Student: A phenylalanine sits on a helix in the middle of this site, beside a loop of mostly polar and charged residues. The target is an acetyltransferase from Bacillales, and its partner is a 64-residue minibinder.

Target sequence: MLCRYKKANEKIAMGLLSFMPEHKDVKKLQETICQYNSDPNWQLYLWKQDDDYIGLVGVEIKDNKWIVRHISVDPSHRGEGVGVEMIRKLYEMDVCGSIAADELTEPFIQKCLTMLEEADEEV

Starting binder: NLPSEENLRVAVEYAFLFKERIIRRMGIKTEEEIENFYRMVLKESVGWSSEAAEAFIKVYRKLR

Modelled complex:
Amino acid sequence: MLCRYKKANEKIAMGLLSFMPEHKDVKKLQETICQYNSDPNWQLYLWKQDDDYIGLVGVEIKDNKWIVRHISVDPSHRGEGVGVEMIRKLYEMDVCGSIAADELTEPFIQKCLTMLEEADEEV
Amino acid sequence: NLPSEENLRVAVEYAFLFKERIIRRMGIKTEEEIENFYRMVLKESVGWSSEAAEAFIKVYRKLR
């Protein structure tokens, strides 16, 4: 299930963020988590499954759009549909009317949307 | 191009939280098997270079 990030989960959130290419530099990683801690227009969510936090999605709320800025799945859980489920839940939460991606998250989001379309057709 | 050691420590500490689950799920029994699993996952699922994956393993060995 998708849970609102809290500062108590900072270590887990930083771990999941550390797998993203932009966070090879620890200073950038620290800047990212500080932004989610301090700016109400930047909201971070954690995916909790079997008492483990195994995914995250971060959004910037801008001009009534939710822009996906960060998305990460525990590498040992990749290929299990966690990303797809996170995106499905995010669309269910979107009260702003649209969800967008940026250059970093677009490939991931497009892959998830394709898988959602295939799942709806069910084979 | 390589993640910093500080970034690698953050990633390794996350990996430790779920090591026991991975052992049970995958039927892995040795540290060598765990390390090979992480190498495979980091390269194939995350898209890290072989050099970055080896750097992760080096930090993993220091911290375990």
């Amino acid at each position: 299930m998708l849970c609102r990030y809290k500062k108590a989960n900072e270590k887990i959130a930083m771990g999941l963020l550390s797998f993203m290419p932009e966070h090879k530099d620890v200073k950038k990683l620290q800047e990212t988590i500080c932004q989610y801690n301090s700016d109400p227009n930047w909201q971070l969510y954690l995916w909790k499954q079997d008492d483990d936090y195994i995914g995250l999605v971060g959004v910037e709320i801008k001009d009534n759009k939710w822009i996906v800025r960060h998305i990460s799945v525990d590498p040992s859980h990749r290929g299990e549909g966690v990303g797809v489920e996170m995106i499905r839940k995010l669309y269910e939460m979107d009260v702003c009317g649209s969800i967008a991606a940026d250059e970093l998250t677009e490939p991931f989001i497009q892959k998830c949307l394709t898988m959602l379309e295939e799942a709806d057709e069910e084979v | 191009n390589l993640p910093s050691e500080e970034n690698l420590r953050v990633a390794v500490e996350y990996a430790f939280l779920f090591k026991e689950r991975i052992i049970r799920r995958m039927g892995i029994k040795t540290e060598e098997e765990i390390e090979n699993f992480y190498r495979m996952v980091l390269k194939e699922s995350v898209g890290w270079s072989s050099e970055a994956a080896e750097a992760f393993i080096k930090v993993y060995r220091k911290l375990r």

What evidence do we have about their interaction?

Tutor: All structures and outcomes here are computed predictions, and none comes from a binding measurement. Each trial is compared with the reference, the best design so far, which at first is the starting binder.

Student: The first trial changes binder tyrosine 14 to arginine. The tyrosine, in the first helix, lies against target Gly15, Leu16, Phe19 and Asp74, and hydrogen-bonds to Asp74 and the Tyr53 backbone. What happens?

Tutor: The variant is predicted to bind worse. It cannot be placed reliably, so its contacts are unknown, but a flexible, charged chain probably replaces the ring poorly on this largely nonpolar patch.

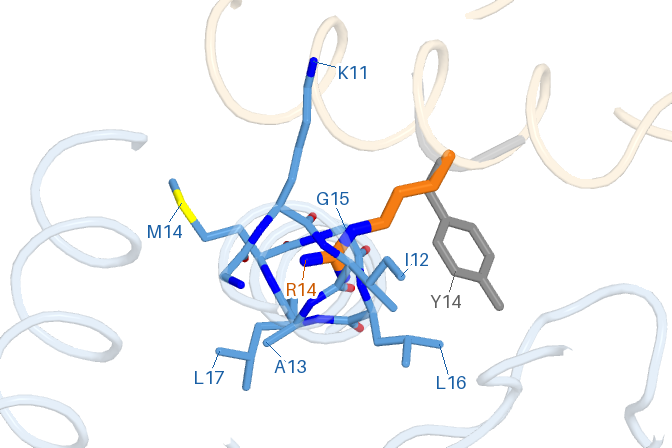
Binder tyrosine 14 (gray) to arginine (orange), overlaid on the reference pose, with target residues including Ile12, Gly15 and Leu16 in blue. The close-ups each come from a single predicted structure, whose polar contacts are dashed; the discussion ignores those that don't recur across predictions.

Student: What about binder arginine 25 to leucine? The arginine forms a salt bridge with target Glu80 and a hydrogen bond to the Ser76 backbone.

Tutor: Predicted affinity is lower, and no dependable binding mode emerges. Leucine can supply neither polar interaction, which may explain the loss.

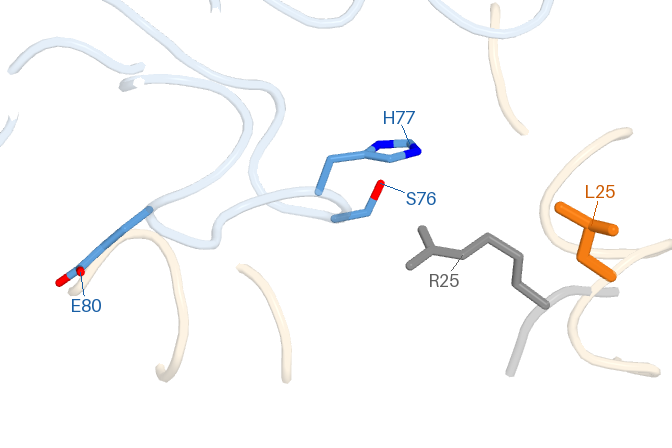
Binder arginine 25 to leucine, with target Ser76, His77 and Glu80.

Student: In the binder's second helix, phenylalanine 37 rests on target Ser76. How does phenylalanine 37 to arginine fare?

Tutor: It is predicted to be neutral, so the reference stays. The new arginine only grazes Ser76, while binder Arg25 trades its hydrogen bond to the Ser76 backbone for contacts with target His77. The ring seems to contribute little in this design.

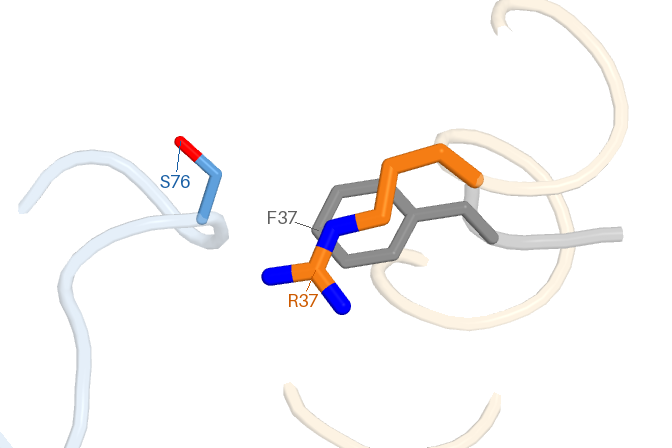
Binder phenylalanine 37 to arginine, with target Ser76.

Student: And binder tyrosine 14 to glycine, at the ring that touches target Gly15, Leu16, Phe19 and Asp74?

Tutor: That is predicted to be deleterious, with the binder's placement uncertain. Glycine removes the whole side chain and tends to loosen helices, and either could matter.

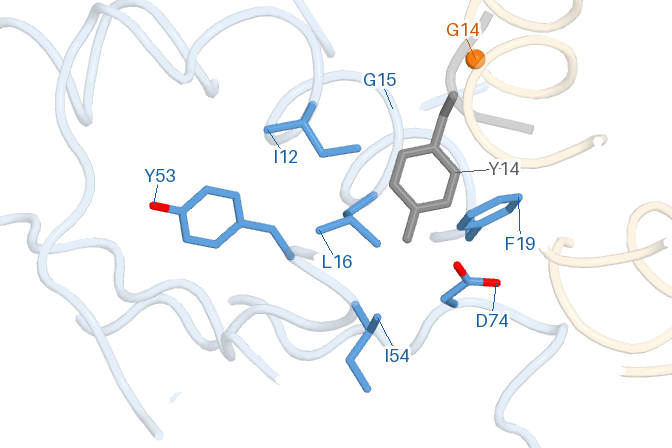
Binder tyrosine 14 to glycine, with target Gly15, Leu16, Phe19, Tyr53 and Asp74.

Student: Binder Trp48, in a loop, leans on target Phe19. What does tryptophan 48 to methionine do?

Tutor: Predicted affinity is much higher, and this becomes the reference. Met48 lies against target Lys24, and the whole binder shifts. Binder Asn7 now hydrogen-bonds to the backbone of target Val26 instead of His23, binder Val10 moves from target Met14 to Val26, and binder Tyr14 picks up Met14. A slimmer, flexible side chain may let the binder settle better, so the benefit need not come from methionine's own contact.

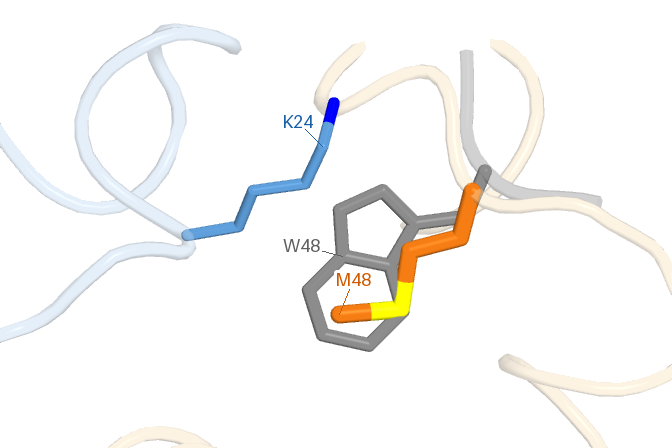
Binder tryptophan 48 to methionine, with the earlier binder overlaid on the new pose beside target Lys24.

Student: In this pose, binder Arg21 touches target Asp52, hydrogen-bonds to the Tyr53 backbone and forms a salt bridge with Asp74. What about arginine 21 to asparagine?

Tutor: The variant is predicted to bind far worse and has no trustworthy pose. Asparagine is short and uncharged, so it presumably cannot span these groups or complement the acids.

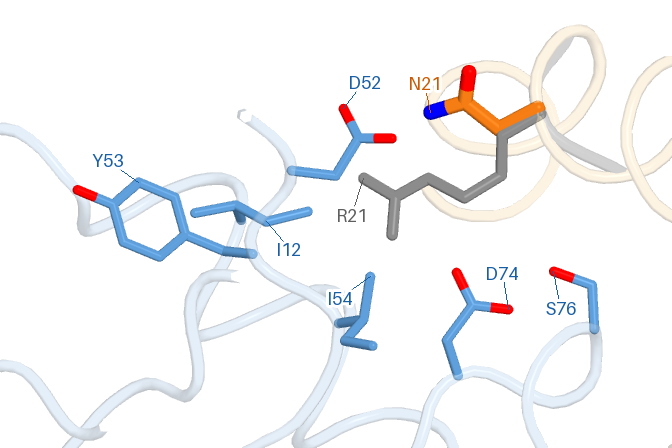
Binder arginine 21 to asparagine, overlaid on the reference pose, with target Asp52, Tyr53 and Asp74.

Student: Next is binder alanine 15 to tryptophan. The alanine makes no consistent contact with the target.

Tutor: This substitution is predicted to be beneficial, and it joins Met48 in the reference. Trp15 rests against target Phe19 and hydrogen-bonds to Ser18, although binder Arg24 loses a salt bridge with target Asp52. The indole plausibly suits this spot by offering both a broad aromatic face and a hydrogen-bond donor.

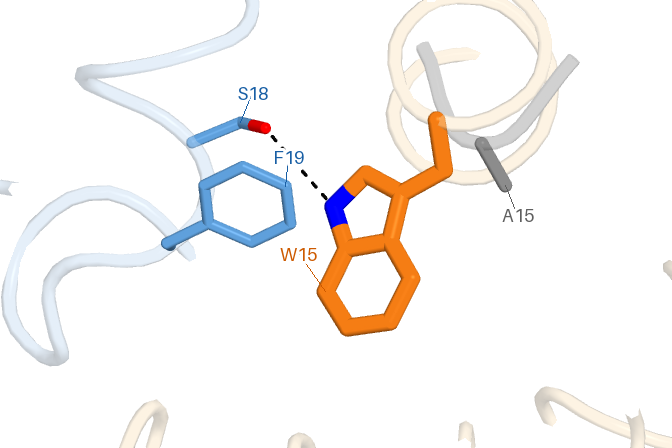
Binder alanine 15 to tryptophan, with target Ser18 and Phe19.

Student: Binder Tyr14 now sits against target Met14, Gly15 and Leu29. How does tyrosine 14 to arginine fare in this setting?

Tutor: Predicted affinity is much lower, and the complex has no reliable arrangement. These neighbors are nonpolar, so burying a charge among them is probably costly.

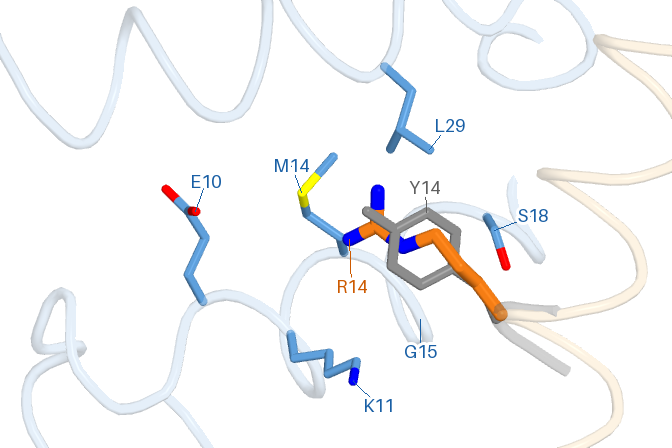
Binder tyrosine 14 to arginine, overlaid on the reference pose, with target Lys11, Met14, Gly15 and Leu29.

Student: Binder Arg25 currently lies along target Ser76 and His77, hydrogen-bonds to both and pairs with Glu80. What follows from arginine 25 to glycine?

Tutor: It is predicted to be strongly deleterious. Gly25 has no lasting target contact, and binder Asn7 loses its hydrogen bond to target Val26. That distant change suggests the arginine helps hold the whole helix in position.

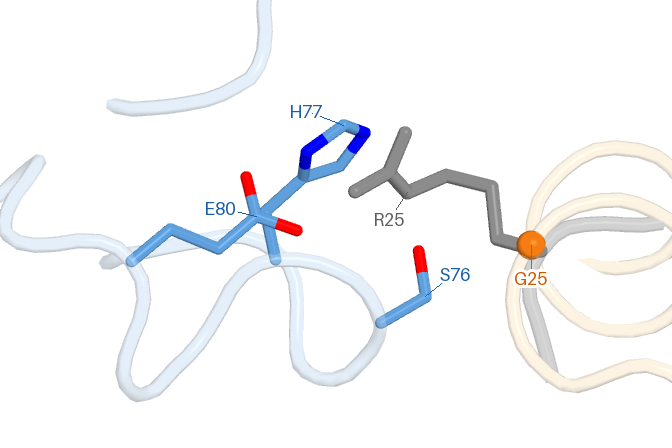
Binder arginine 25 to glycine, with target Ser76, His77 and Glu80.

Student: What about binder tyrosine 14 to leucine, where the ring meets target Met14, Gly15 and Leu29?

Tutor: The design is predicted to bind much worse, and its position on the target is unresolved. With arginine, glycine and leucine all falling short, the ring's size and shape, or its hydroxyl, seem to matter beyond simple hydrophobicity.

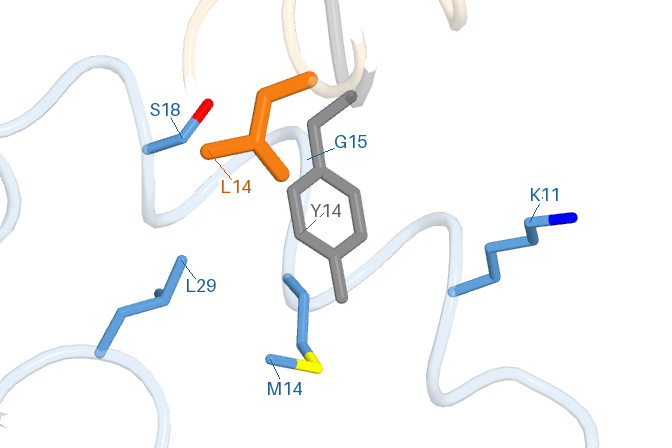
Binder tyrosine 14 to leucine, overlaid on the reference pose, with target Met14, Gly15 and Leu29.

Student: Binder Leu17, in the first helix, touches target Lys11. How does leucine 17 to proline turn out?

Tutor: Predicted affinity is far lower. Proline still touches Lys11, and binder Arg24 regains its salt bridge with target Asp52, but binder Tyr14 loses target Gly15 and binder Asn7 loses its bond to target Val26. Proline lacks the backbone NH that a helix needs, so it likely distorts the main binding helix.

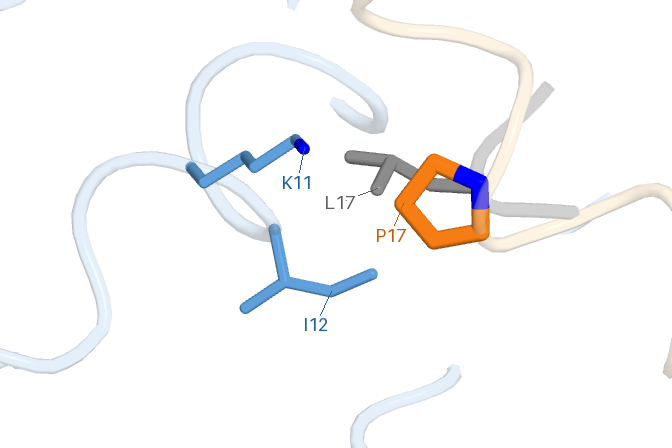
Binder leucine 17 to proline, with target Lys11 and Ile12.

Student: And binder valine 10 to arginine? The valine sits against target Val26.

Tutor: That is predicted to be highly deleterious, leaving no credible pose to inspect. A long, charged side chain probably fits badly where two small nonpolar groups meet.

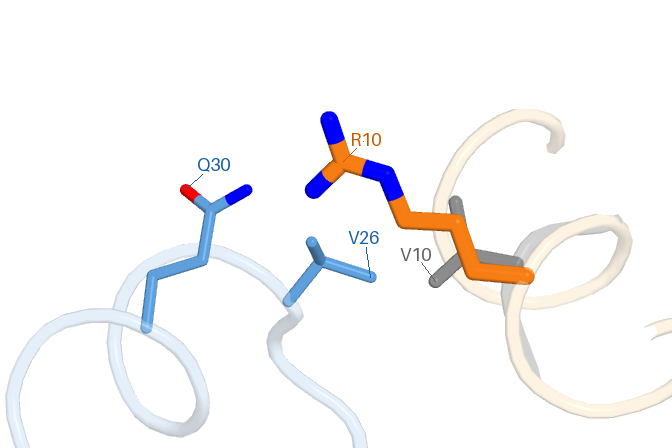
Binder valine 10 to arginine, overlaid on the reference pose, with target Val26 and Gln30.

Student: Binder Trp15 contacts target Phe19 and hydrogen-bonds to Ser18. What does tryptophan 15 to isoleucine do?

Tutor: The variant is predicted to bind far worse. Isoleucine still reaches Phe19, but the bond to Ser18 is gone. Like alanine, it lacks a side-chain donor and a broad ring, and these trials cannot separate the two features.

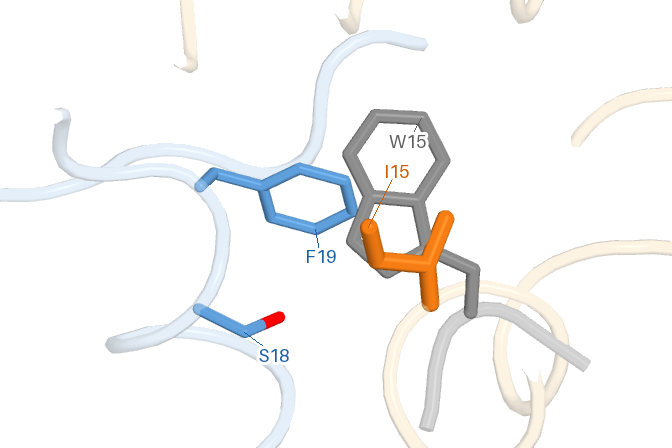
Binder tryptophan 15 to isoleucine, with target Ser18 and Phe19.

Student: What about binder methionine 26 to serine? The methionine leans on target Ser76.

Tutor: Predicted affinity is much lower. Ser26 makes no persistent target contact, and the hydrogen bond from binder Asn7 to target Val26 disappears. Serine may be too short to reach the loop, though these changes hardly explain so large an effect.

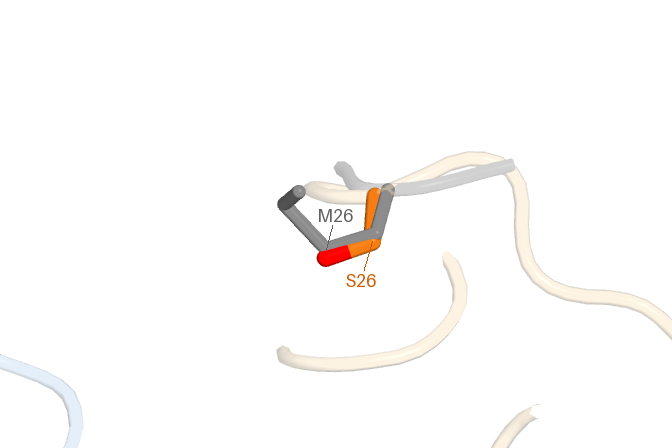
Binder methionine 26 to serine, with the earlier binder overlaid on the new pose and no target residue near enough to draw.

Student: How does binder arginine 25 to threonine fare, given the arginine's contacts with target Ser76, His77 and Glu80?

Tutor: It is predicted to be strongly deleterious. Threonine touches only Ser76, without the hydrogen bonds or salt bridge. Taken with leucine and glycine, this suggests that the position needs arginine's reach and charged, hydrogen-bonding tip.

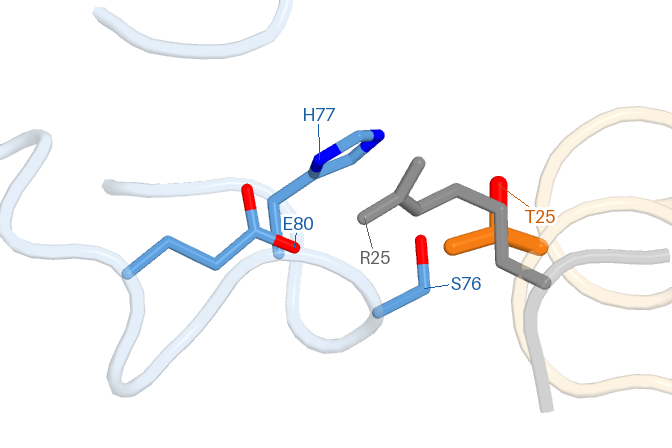
Binder arginine 25 to threonine, with target Ser76, His77 and Glu80.

Student: Binder Ala11 touches target Phe19 in the starting design but has no regular partner in the reference. What about alanine 11 to leucine?

Tutor: This variant is predicted to bind better and becomes the reference. Leu11 nestles against target Lys24 and Val26, and binder Asn7 gains a hydrogen bond to the Lys24 backbone, while binder Arg21 loses a salt bridge with target Asp52. The larger side chain probably fills space beside the valine and the lysine's hydrocarbon stem.

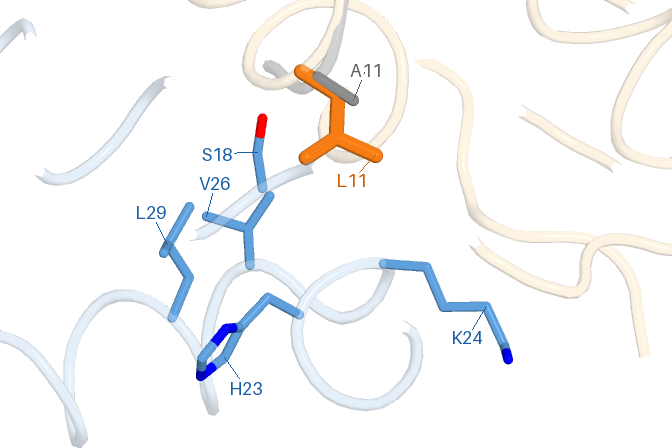
Binder alanine 11 to leucine, with target residues including Lys24 and Val26.

Student: Which design comes out best overall?

Tutor: The one combining tryptophan 48 to methionine, alanine 15 to tryptophan and alanine 11 to leucine. Its predicted affinity is far higher than the starting binder's, and its interface is modelled with confidence.

Final binder: NLPSEENLRVLVEYWFLFKERIIRRMGIKTEEEIENFYRMVLKESVGMSSEAAEAFIKVYRKLR

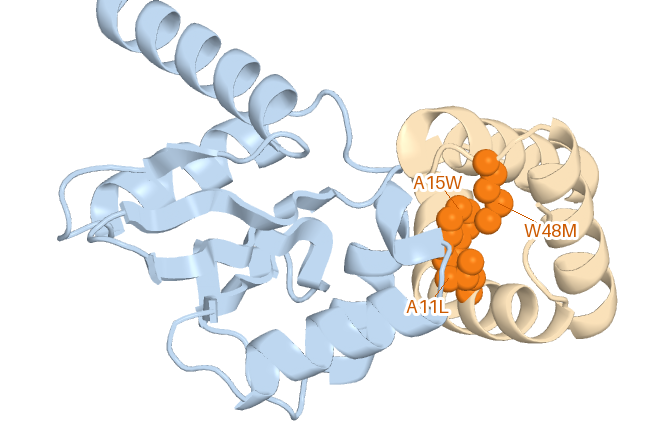
The whole final complex, with the target pale blue, the binder pale orange and the side chains that differ from the start as orange spheres.

Student: So what does this target want from a binder?

Tutor: The predictions favor an unbroken helix with a largely nonpolar stretch followed by a positively charged one. In the first, binder Val10 and Leu11 supply aliphatic side chains for target Val26, and binder Tyr14 lays a ring over target Met14, Gly15 and Leu29. Binder Trp15 serves both target Phe19 and Ser18. Binder Asn7 and Phe18 also make contacts, though no trial tests them.

In the second, the predictions favor long, positive side chains: binder Arg21 for target Asp74, and binder Arg25 for target Ser76, His77 and Glu80. Methionine is preferred to serine at binder position 26 and to tryptophan at 48, while position 37 accepts arginine in the starting design.

They disfavor arginine at binder positions 10 and 14, proline within the binding helix, smaller replacements for the rings at 14 and 15, and shorter, uncharged residues at 21 and 25.